# A nanobody against the putative esterase Rv1847

A phenylalanine on a helix offers a broad aromatic surface at this site on Rv1847, a bacterial putative esterase. Strands and loops complete the site. Every structure and binding effect described here is predicted by computation, not measured.

Target sequence: MQPSPDSPAPLNVTVPFDSELGLQFTELGPDGARAQLDVRPKLLQLTGVVHGGVYCAMIESIASMAAFAWLNSHGEGGSVVGVNNNTDFVRSISSGMVYGTAEPLHRGRRQQLWLVTITDDTDRVVARGQVRLQNLEARP

Starting nanobody: EVQLQASGGGLVQAGGSLRLSCAASRSIDDLLMNGWYRQAPGKQRELVASIFIFGITYYPDSVKGRFAISRDNAENTVYLQMNSLKPEDTAVYYCNTYDPDFEGFWGQGTQVTVSS

Co-folded model of the target and the binder:
């Protein structure tokens, strides 16, 4: 019988906006993050395709969490805040799953830059964005 | 403010196991992350496990497959199960957390010594 670590306790805390979007993280660490989202009718804009703002929000959240994980891996404390989100919308879709993957472009003492690519269930790019984040020191 | 109490360290033979506990002074339900770090004499402190608010865990390659982090929200406690211990795992182990305002809090260390 393999060692049985305690099952992860369910977290009672929801990230409120991510929860409303249906964003689910599947990987998170100092070198990247992955998340997924089921396209639901409430996420569609007037003409029946996913609202571009959904991708902006996904990209912002995925980058922010990856950036926080990187900052925490140093053990110095503090937080990150997004200061720029530049997202390109590449392909329209109206249903199915989308997947986000964050990769670091720069992880510095003061700022971080992350690339997040959103793909559909056939691995085609749907949206891609760069998020620049400011590291904030722990309050004295 | 969150106060953290780490315990469970000790002397163990190589190949053995230990479980560290990090008890919090209040509810851990809303904490953004809980982490375990270690620091060996003359070395930099390094992250060995973290668990995020949505339950996803992270481990560096040096301990992946051997260490497991978990939370017990009913007991306000975070655990680090350490299996297949090696002398290289000898260190003082620290736990930390981040609250919803991204403020970090640290526990006192607990010594783990792995004899060859």
């Amino acid at each position: 019988m393999q060692p049985s670590p305690d099952s992860p306790a369910p977290l009672n805390v929801t990230v409120p906006f991510d929860s409303e979007l249906g964003l689910q993280f599947t990987e998170l660490g100092p070198d990247g993050a992955r998340a997924q989202l089921d396209v639901r009718p409430k996420l569609l804009q007037l003409t029946g395709v996913v609202h571009g703002g959904v991708y902006c929000a996904m990209i912002e959240s995925i980058a922010s969490m990856a950036a926080f994980a990187w900052l925490n891996s140093h053990g110095e404390g503090g937080s990150v805040v997004g200061v720029n989100n530049n997202t390109d919308f590449v392909r329209s879709i109206s249903s199915g799953m989308v997947y986000g993957t964050a990769e670091p472009l720069h992880r510095g003492r003061r700022q971080q830059l992350w690339l997040v690519t959103i793909t559909d269930d056939t691995d085609r790019v749907v949206a891609r964005g760069q998020v620049r984040l400011q590291n904030l020191e722990a309050r004295p | 403010e969150v106060q953290l109490q780490a315990s469970g360290g000790g002397l163990v033979q190589a190949g053995g196991s230990l479980r560290l506990s990090c008890a919090a002074s209040r509810s851990i339900d809303d904490l953004l992350m809980n982490g375990w770090y270690r620091q060996a004499p003359g070395k930099q402190r390094e992250l060995v496990a973290s668990i995020f608010i949505f339950g996803i865990t992270y481990y560096p390659d040096s301990v992946k497959g051997r260490f497991a982090i978990s939370r017990d929200n009913a007991e306000n406690t975070v655990y680090l199960q350490m299996n297949s211990l090696k002398p290289e795992d000898t260190a003082v182990y620290y736990c930390n957390t981040y609250d919803p305002d991204f403020e970090g809090f640290w526990g006192q260390g607990t010594q783990v010594t792995v004899s060859s």

Numbering is sequential along each chain. Mutations are always in the binder, whose binding loops are CDR1, CDR2 and CDR3. Each trial modifies the template, the best design so far, and is compared with it.

## The binding loops around target Phe68 and Val13

How would you describe the impact of Tyr98Phe on binding? In CDR3, Tyr98 touches target Phe68, Asn72 and Gly77, hydrogen-bonding to Asn72 and the Gly77 backbone.

Result: Negligible, the prediction suggests. Phe98 loses both hydrogen bonds but rests against target Phe68, Asn72 and Gly78, so the ring seems to matter more than the hydroxyl. The template keeps Tyr98.

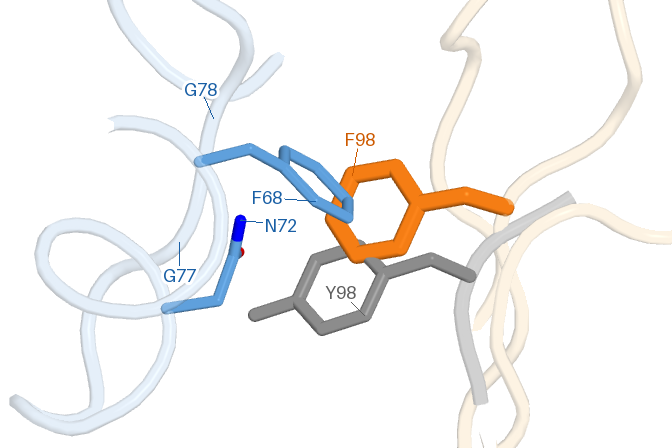
Tyr98Phe, with the old side chain gray, the new one orange, and target Phe68, Asn72, Gly77 and Gly78 blue. The close-ups each come from a single predicted structure, whose polar contacts are dashed; the discussion ignores those that don't recur across predictions.

What does Ile53Val + Phe102Leu do to the interaction? Ile53 in CDR2 touches target Val15, and Phe102 in CDR3 meets target Phe68 and Ser79.

Result: Nothing notable; the modelled interaction holds, and the template stays. Val53 meets target Leu11 and Val13, while Leu102 keeps only Ser79. Gains and losses in packing may offset each other.

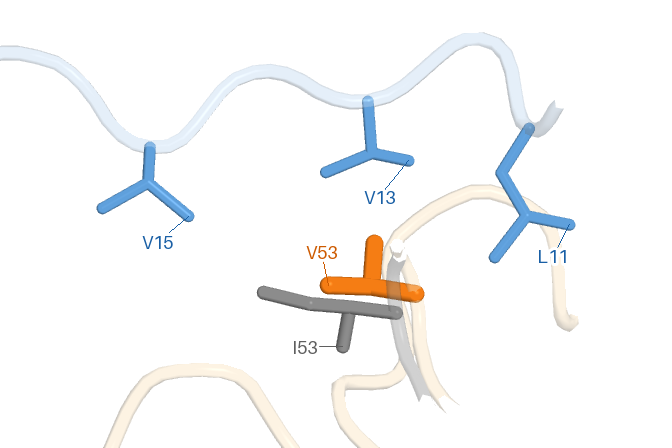
Ile53Val beside target Leu11, Val13 and Val15.

Does Leu31Ser bring stronger binding than the template's? Leu31 in CDR1 only grazes target Val13.

Result: Yes, stronger binding is predicted, and Ser31 is carried forward. It makes no lasting target contact, so contacts do not explain the gain. A small polar residue may better suit a position facing water.

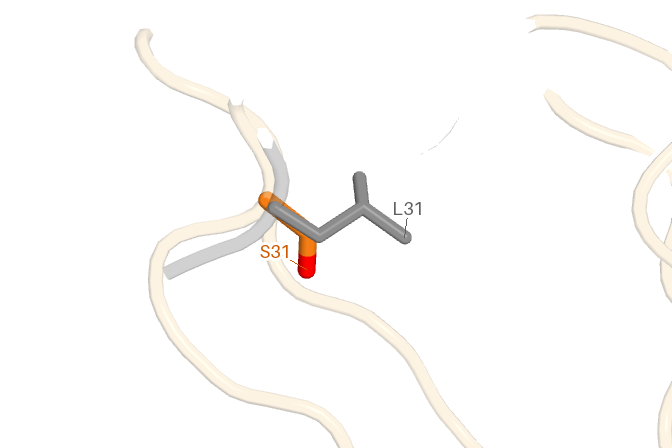
Leu31Ser, with no target residue near enough to draw.

True or false: would Leu32Phe + Phe102Val boost affinity? Leu32 in CDR1 has no stable contact, while Phe102 touches target Phe68 and Ser79.

Result: False; computed affinity stays level, and neither mutation is kept. Phe32 reaches target Thr14, Met65 and Phe68, but Val102 loses contact and binder Glu103 loses its salt bridge to target Arg139. CDR1 may gain what CDR3 gives up.

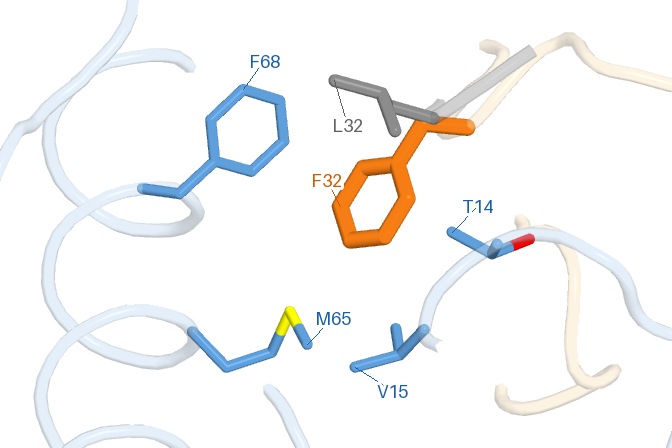
Leu32Phe among target Thr14, Val15, Met65 and Phe68.

## CDR2 along the target strand, and the edges of CDR3

Does the Tyr58Leu variant retain, exceed or fall short of the template's binding? Tyr58 in CDR2 lies against target Gly29 and Pro30.

Result: It is predicted to fall short, so Tyr58 stays. Leu58 finds no lasting contact, the binder shifts, and its Ile56 leaves target Phe25. The tyrosine's packing probably helps steady this placement.

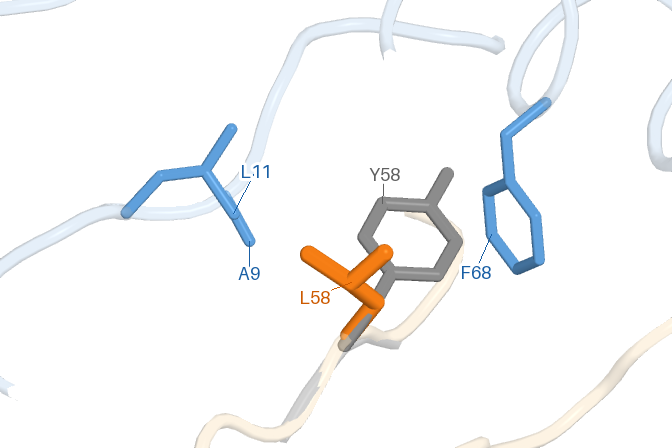
Tyr58Leu, with the old binder overlaid on the new pose, and target Ala9, Leu11 and Phe68.

What is the impact of Asp99Leu on binding? Asp99 in CDR3 has no persistent target contact.

Result: Positive, by prediction, and Leu99 joins the template. It makes no persistent contact either, leaving the gain unexplained at the interface. Removing the charge might alter the loop's preferred shape.

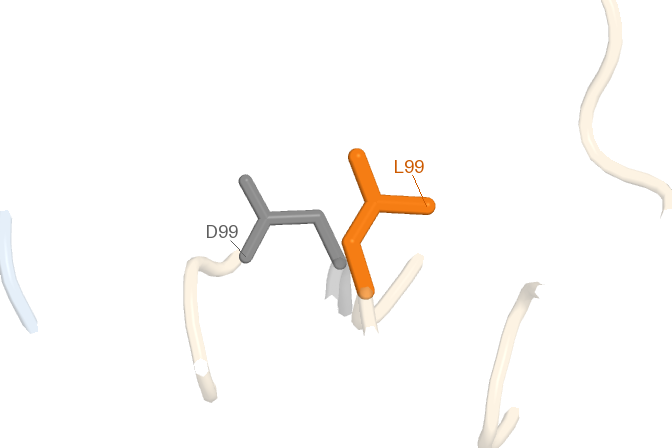
Asp99Leu, with no target residue close enough to show.

What does Phe54Leu do to the interaction? Phe54 in CDR2 rests on Phe25 of the target strand.

Result: It greatly loosens the modelled interaction and is dropped. Leu54 makes no stable contact, the binder moves, and its Ile56 loses target Glu27. In this template, leucine apparently cannot replace the contact between two aromatic rings.

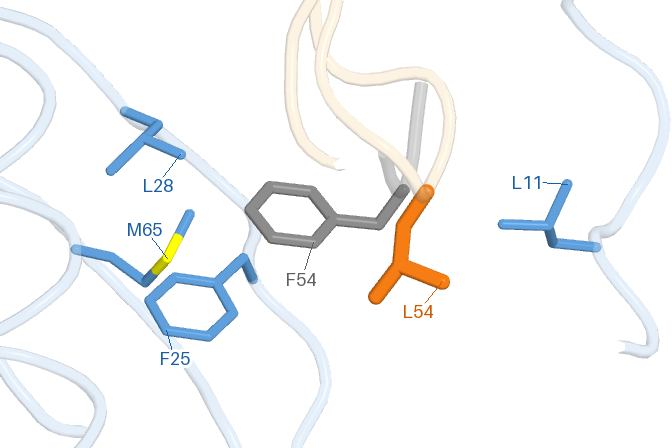
Phe54Leu near target Leu11, Phe25, Leu28 and Met65.

Does Asp29Ser + Phe54Leu bring stronger binding? In this template, Asp29 in CDR1 has no regular target partner, and Phe54 touches target Phe25.

Result: No, predicted binding weakens sharply, and the template stands. The binder shifts again, with Ser29 unengaged and Leu54 only brushing target Val13 and Phe25. Serine seems to offer nothing to replace the lost packing.

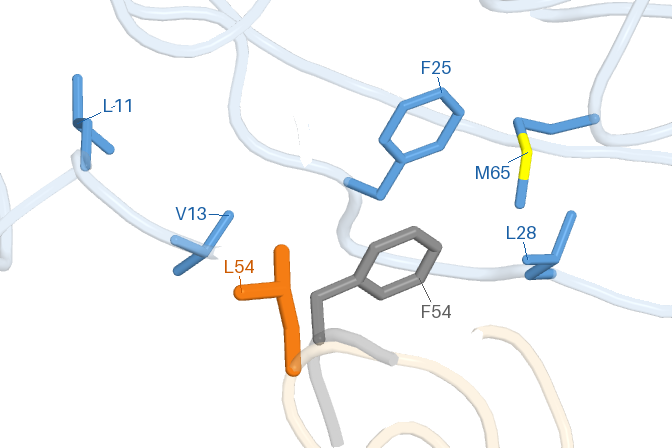
Phe54Leu near target Leu11, Val13, Phe25 and Leu28.

True or false: would Ile53Tyr boost affinity? Binder Ile53 now just skims target Leu11.

Result: False; expected affinity stays level, and Ile53 remains. Tyr53 meets target Val13 and Val15, and binder Asp29 hydrogen-bonds to target Asn12. However, binder Met33 and Phe52 lose contacts with the target helix, which may cancel the benefit.

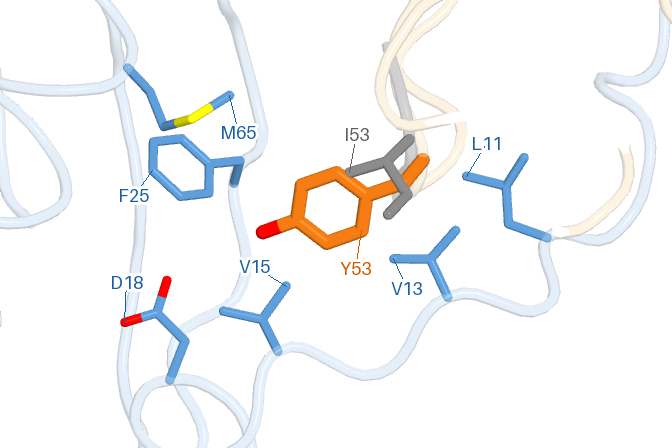
Ile53Tyr beside target Leu11, Val13 and Val15.

Does Phe54Leu + Tyr58Thr + Gly104Asp retain, exceed or fall short of the template's binding? Phe54 touches target Phe25, Tyr58 touches target Gly29 and Pro30, and Gly104 in CDR3 grazes target Arg139.

Result: It exceeds it in prediction and becomes the template. The binder repositions, with Leu54 against target Leu11, Phe25, Thr26 and Glu27, and Thr58 against target Pro30 and Ser73. Negatively charged Asp104 forms a salt bridge with target Arg139, and binder Leu32 reaches target Met65 and Phe68. The new placement may explain why leucine now fits at 54, though no single mutation can be credited.

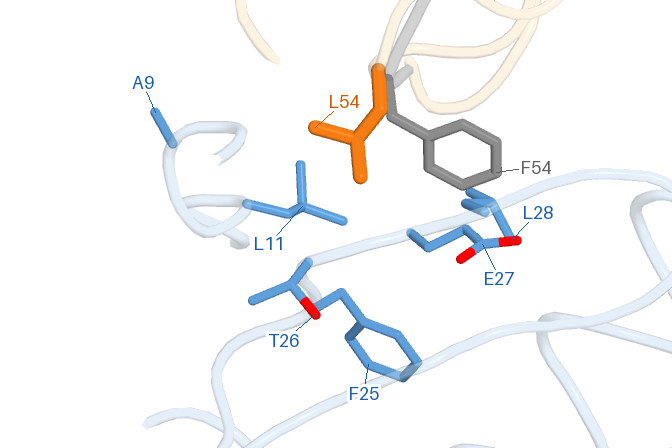
Phe54Leu, with the old binder overlaid on the new pose, beside target Leu11, Phe25, Thr26 and Glu27.

## The target's N-terminal loop

How would you describe the impact of Pro100Asp? Pro100 in CDR3 sits against target Val13 and Val15.

Result: Strongly negative, as computed, so Pro100 stays. Asp100 hydrogen-bonds to target Thr14 and touches Val15, but loses Val13. The new bonds probably cannot repay placing a charge beside nonpolar valines and giving up proline's rigidity.

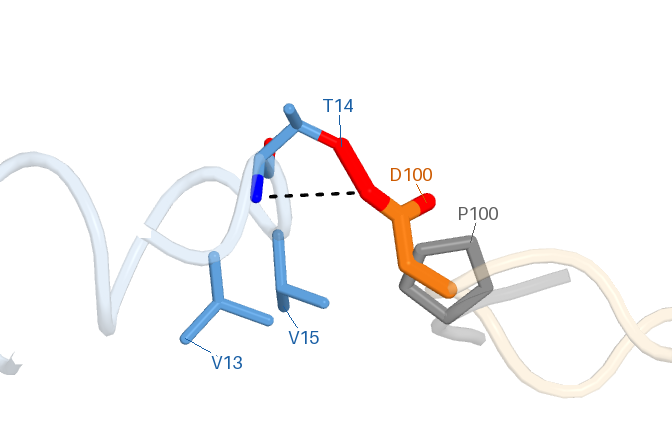
Pro100Asp beside target Val13, Thr14 and Val15.

What does Ile53Tyr + Ile56Thr do to the interaction? In CDR2, Ile53 touches target Leu11 and Ile56 touches target Gly29.

Result: It tightens the predicted interaction, and both mutations are kept. Tyr53 contacts target Leu11, Val13 and Leu28, with a backbone-to-backbone hydrogen bond to Leu11. Thr56 hydrogen-bonds to the backbone of target Leu28. Since Ile53Tyr alone makes little difference in the earlier template, the gain may depend on Thr56, the altered placement or both.

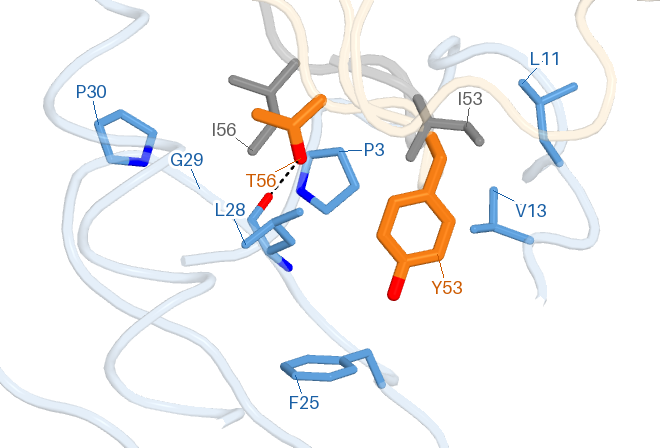
Ile53Tyr + Ile56Thr among target Leu11, Val13, Leu28 and Gly29.

## The target's C-terminal tail and helix

Does Gly55Asp + Asp104Glu bring stronger binding? Gly55 in CDR2 brushes target Pro8, while Asp104 holds target Arg139 through packing, hydrogen bonds and a salt bridge.

Result: No, modelled binding weakens, and the pair is discarded. Asp55 has no stable contact. Glu104 touches target Ala138 and Arg139 and still bonds to the arginine's backbone, but the salt bridge disappears. The longer side chain may misplace the charge, although losing Gly55 could also matter.

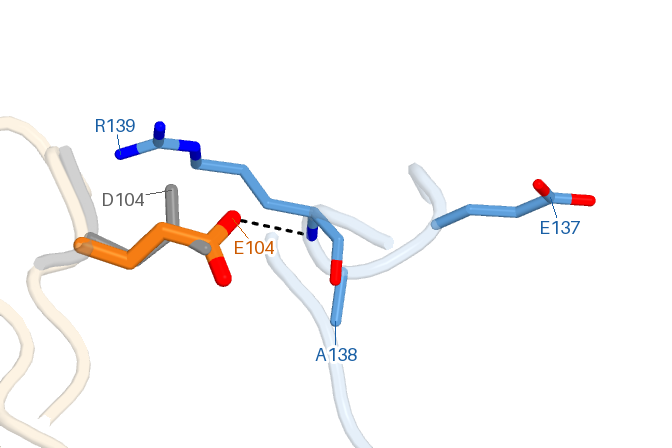
Asp104Glu beside target Glu137, Ala138 and Arg139.

True or false: would Phe52Met boost affinity? Phe52 in CDR2 spans target Leu28 on the strand and Phe68, Ala69 and Asn72 on the helix.

Result: False; predicted affinity drops steeply, and Phe52 stays. Met52 keeps those partners except Asn72, which also loses its contacts with binder Leu47 and Ser50. A rigid ring likely braces this region better than a flexible chain.

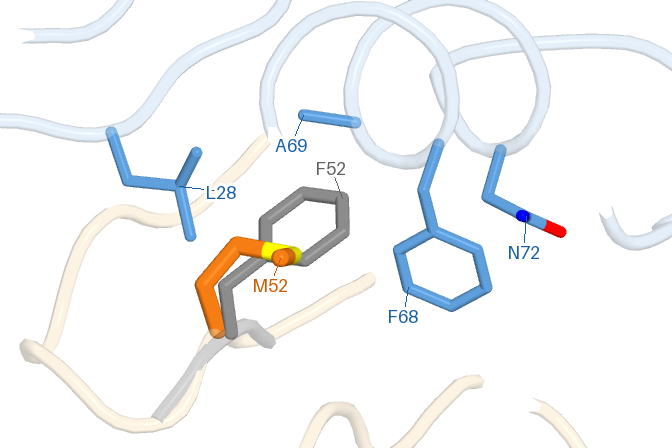
Phe52Met among target Leu28, Phe68, Ala69 and Asn72.

Does Gly55Ser + Asp104Tyr retain, exceed or fall short of the template's binding? Gly55 lightly touches target Pro8, and Asp104 pairs with target Arg139.

Result: It falls far short in prediction and is not kept. The binder's placement is too uncertain to assign contacts. Losing the negative charge at 104 or glycine's backbone freedom at 55 could be responsible.

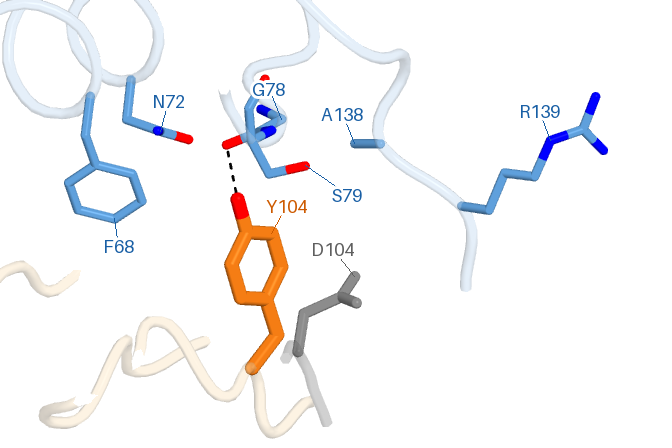
Asp104Tyr with target Phe68, Asn72, Ala138 and Arg139.

What is the impact of Thr58Tyr, which restores the starting residue? Binder Thr58 touches target Pro30 and Ser73.

Result: Strongly negative, by prediction, so Thr58 remains. Tyr58 touches the same residues, while binder Leu47 trades target Asn72 for Ser73. These contacts hardly explain so large a loss; the ring that suits the earlier placement may be too bulky for this one.

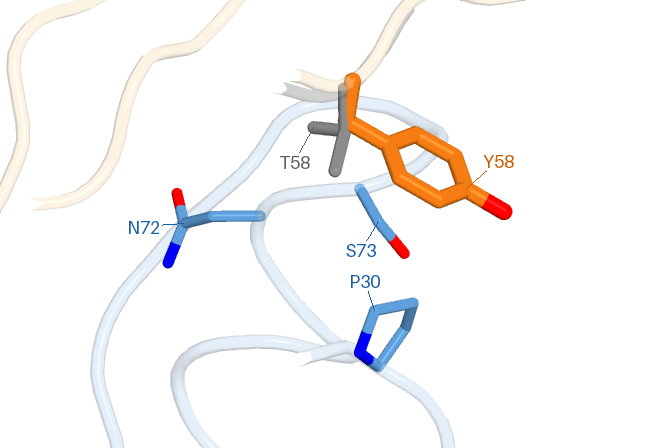
Thr58Tyr beside target Pro30, Asn72 and Ser73.

## The whole interface

The best design carries Leu31Ser + Ile53Tyr + Phe54Leu + Ile56Thr + Tyr58Thr + Asp99Leu + Gly104Asp. It is predicted to bind far better than the starting nanobody, and its interface is modelled with confidence.

Final sequence: EVQLQASGGGLVQAGGSLRLSCAASRSIDDSLMNGWYRQAPGKQRELVASIFYLGTTTYPDSVKGRFAISRDNAENTVYLQMNSLKPEDTAVYYCNTYLPDFEDFWGQGTQVTVSS

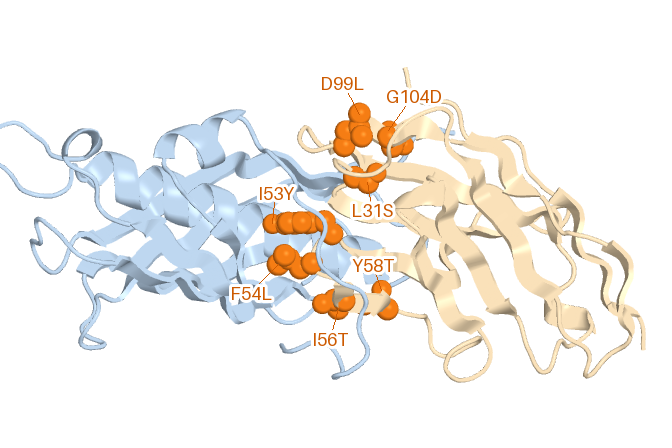
The final complex, with the target pale blue, the binder pale orange and the mutated side chains as orange spheres.

What does this target want from a binder? The predictions favor an aromatic ring at binder position 52 between the target's strand and helix, and proline at 100 against target Val13 and Val15. Binder Tyr98 and Phe102 also cover target Phe68, though both tolerate the substitutions tried. Leu54, Thr58 and Asp104 are favored as a set, providing nonpolar packing on the strand, a small side chain by target Pro30 and a short acid at target Arg139. With that set, Tyr53 and Thr56 together add hydrogen bonds to the target backbone. Ser31 and Leu99 help without lasting target contact.

The predictions argue against methionine at 52, aspartate at 100, and replacing Gly55 and Asp104 together. They also warn against choosing positions 54 and 58 in isolation, since the side chain each needs appears to depend on how the whole nanobody sits.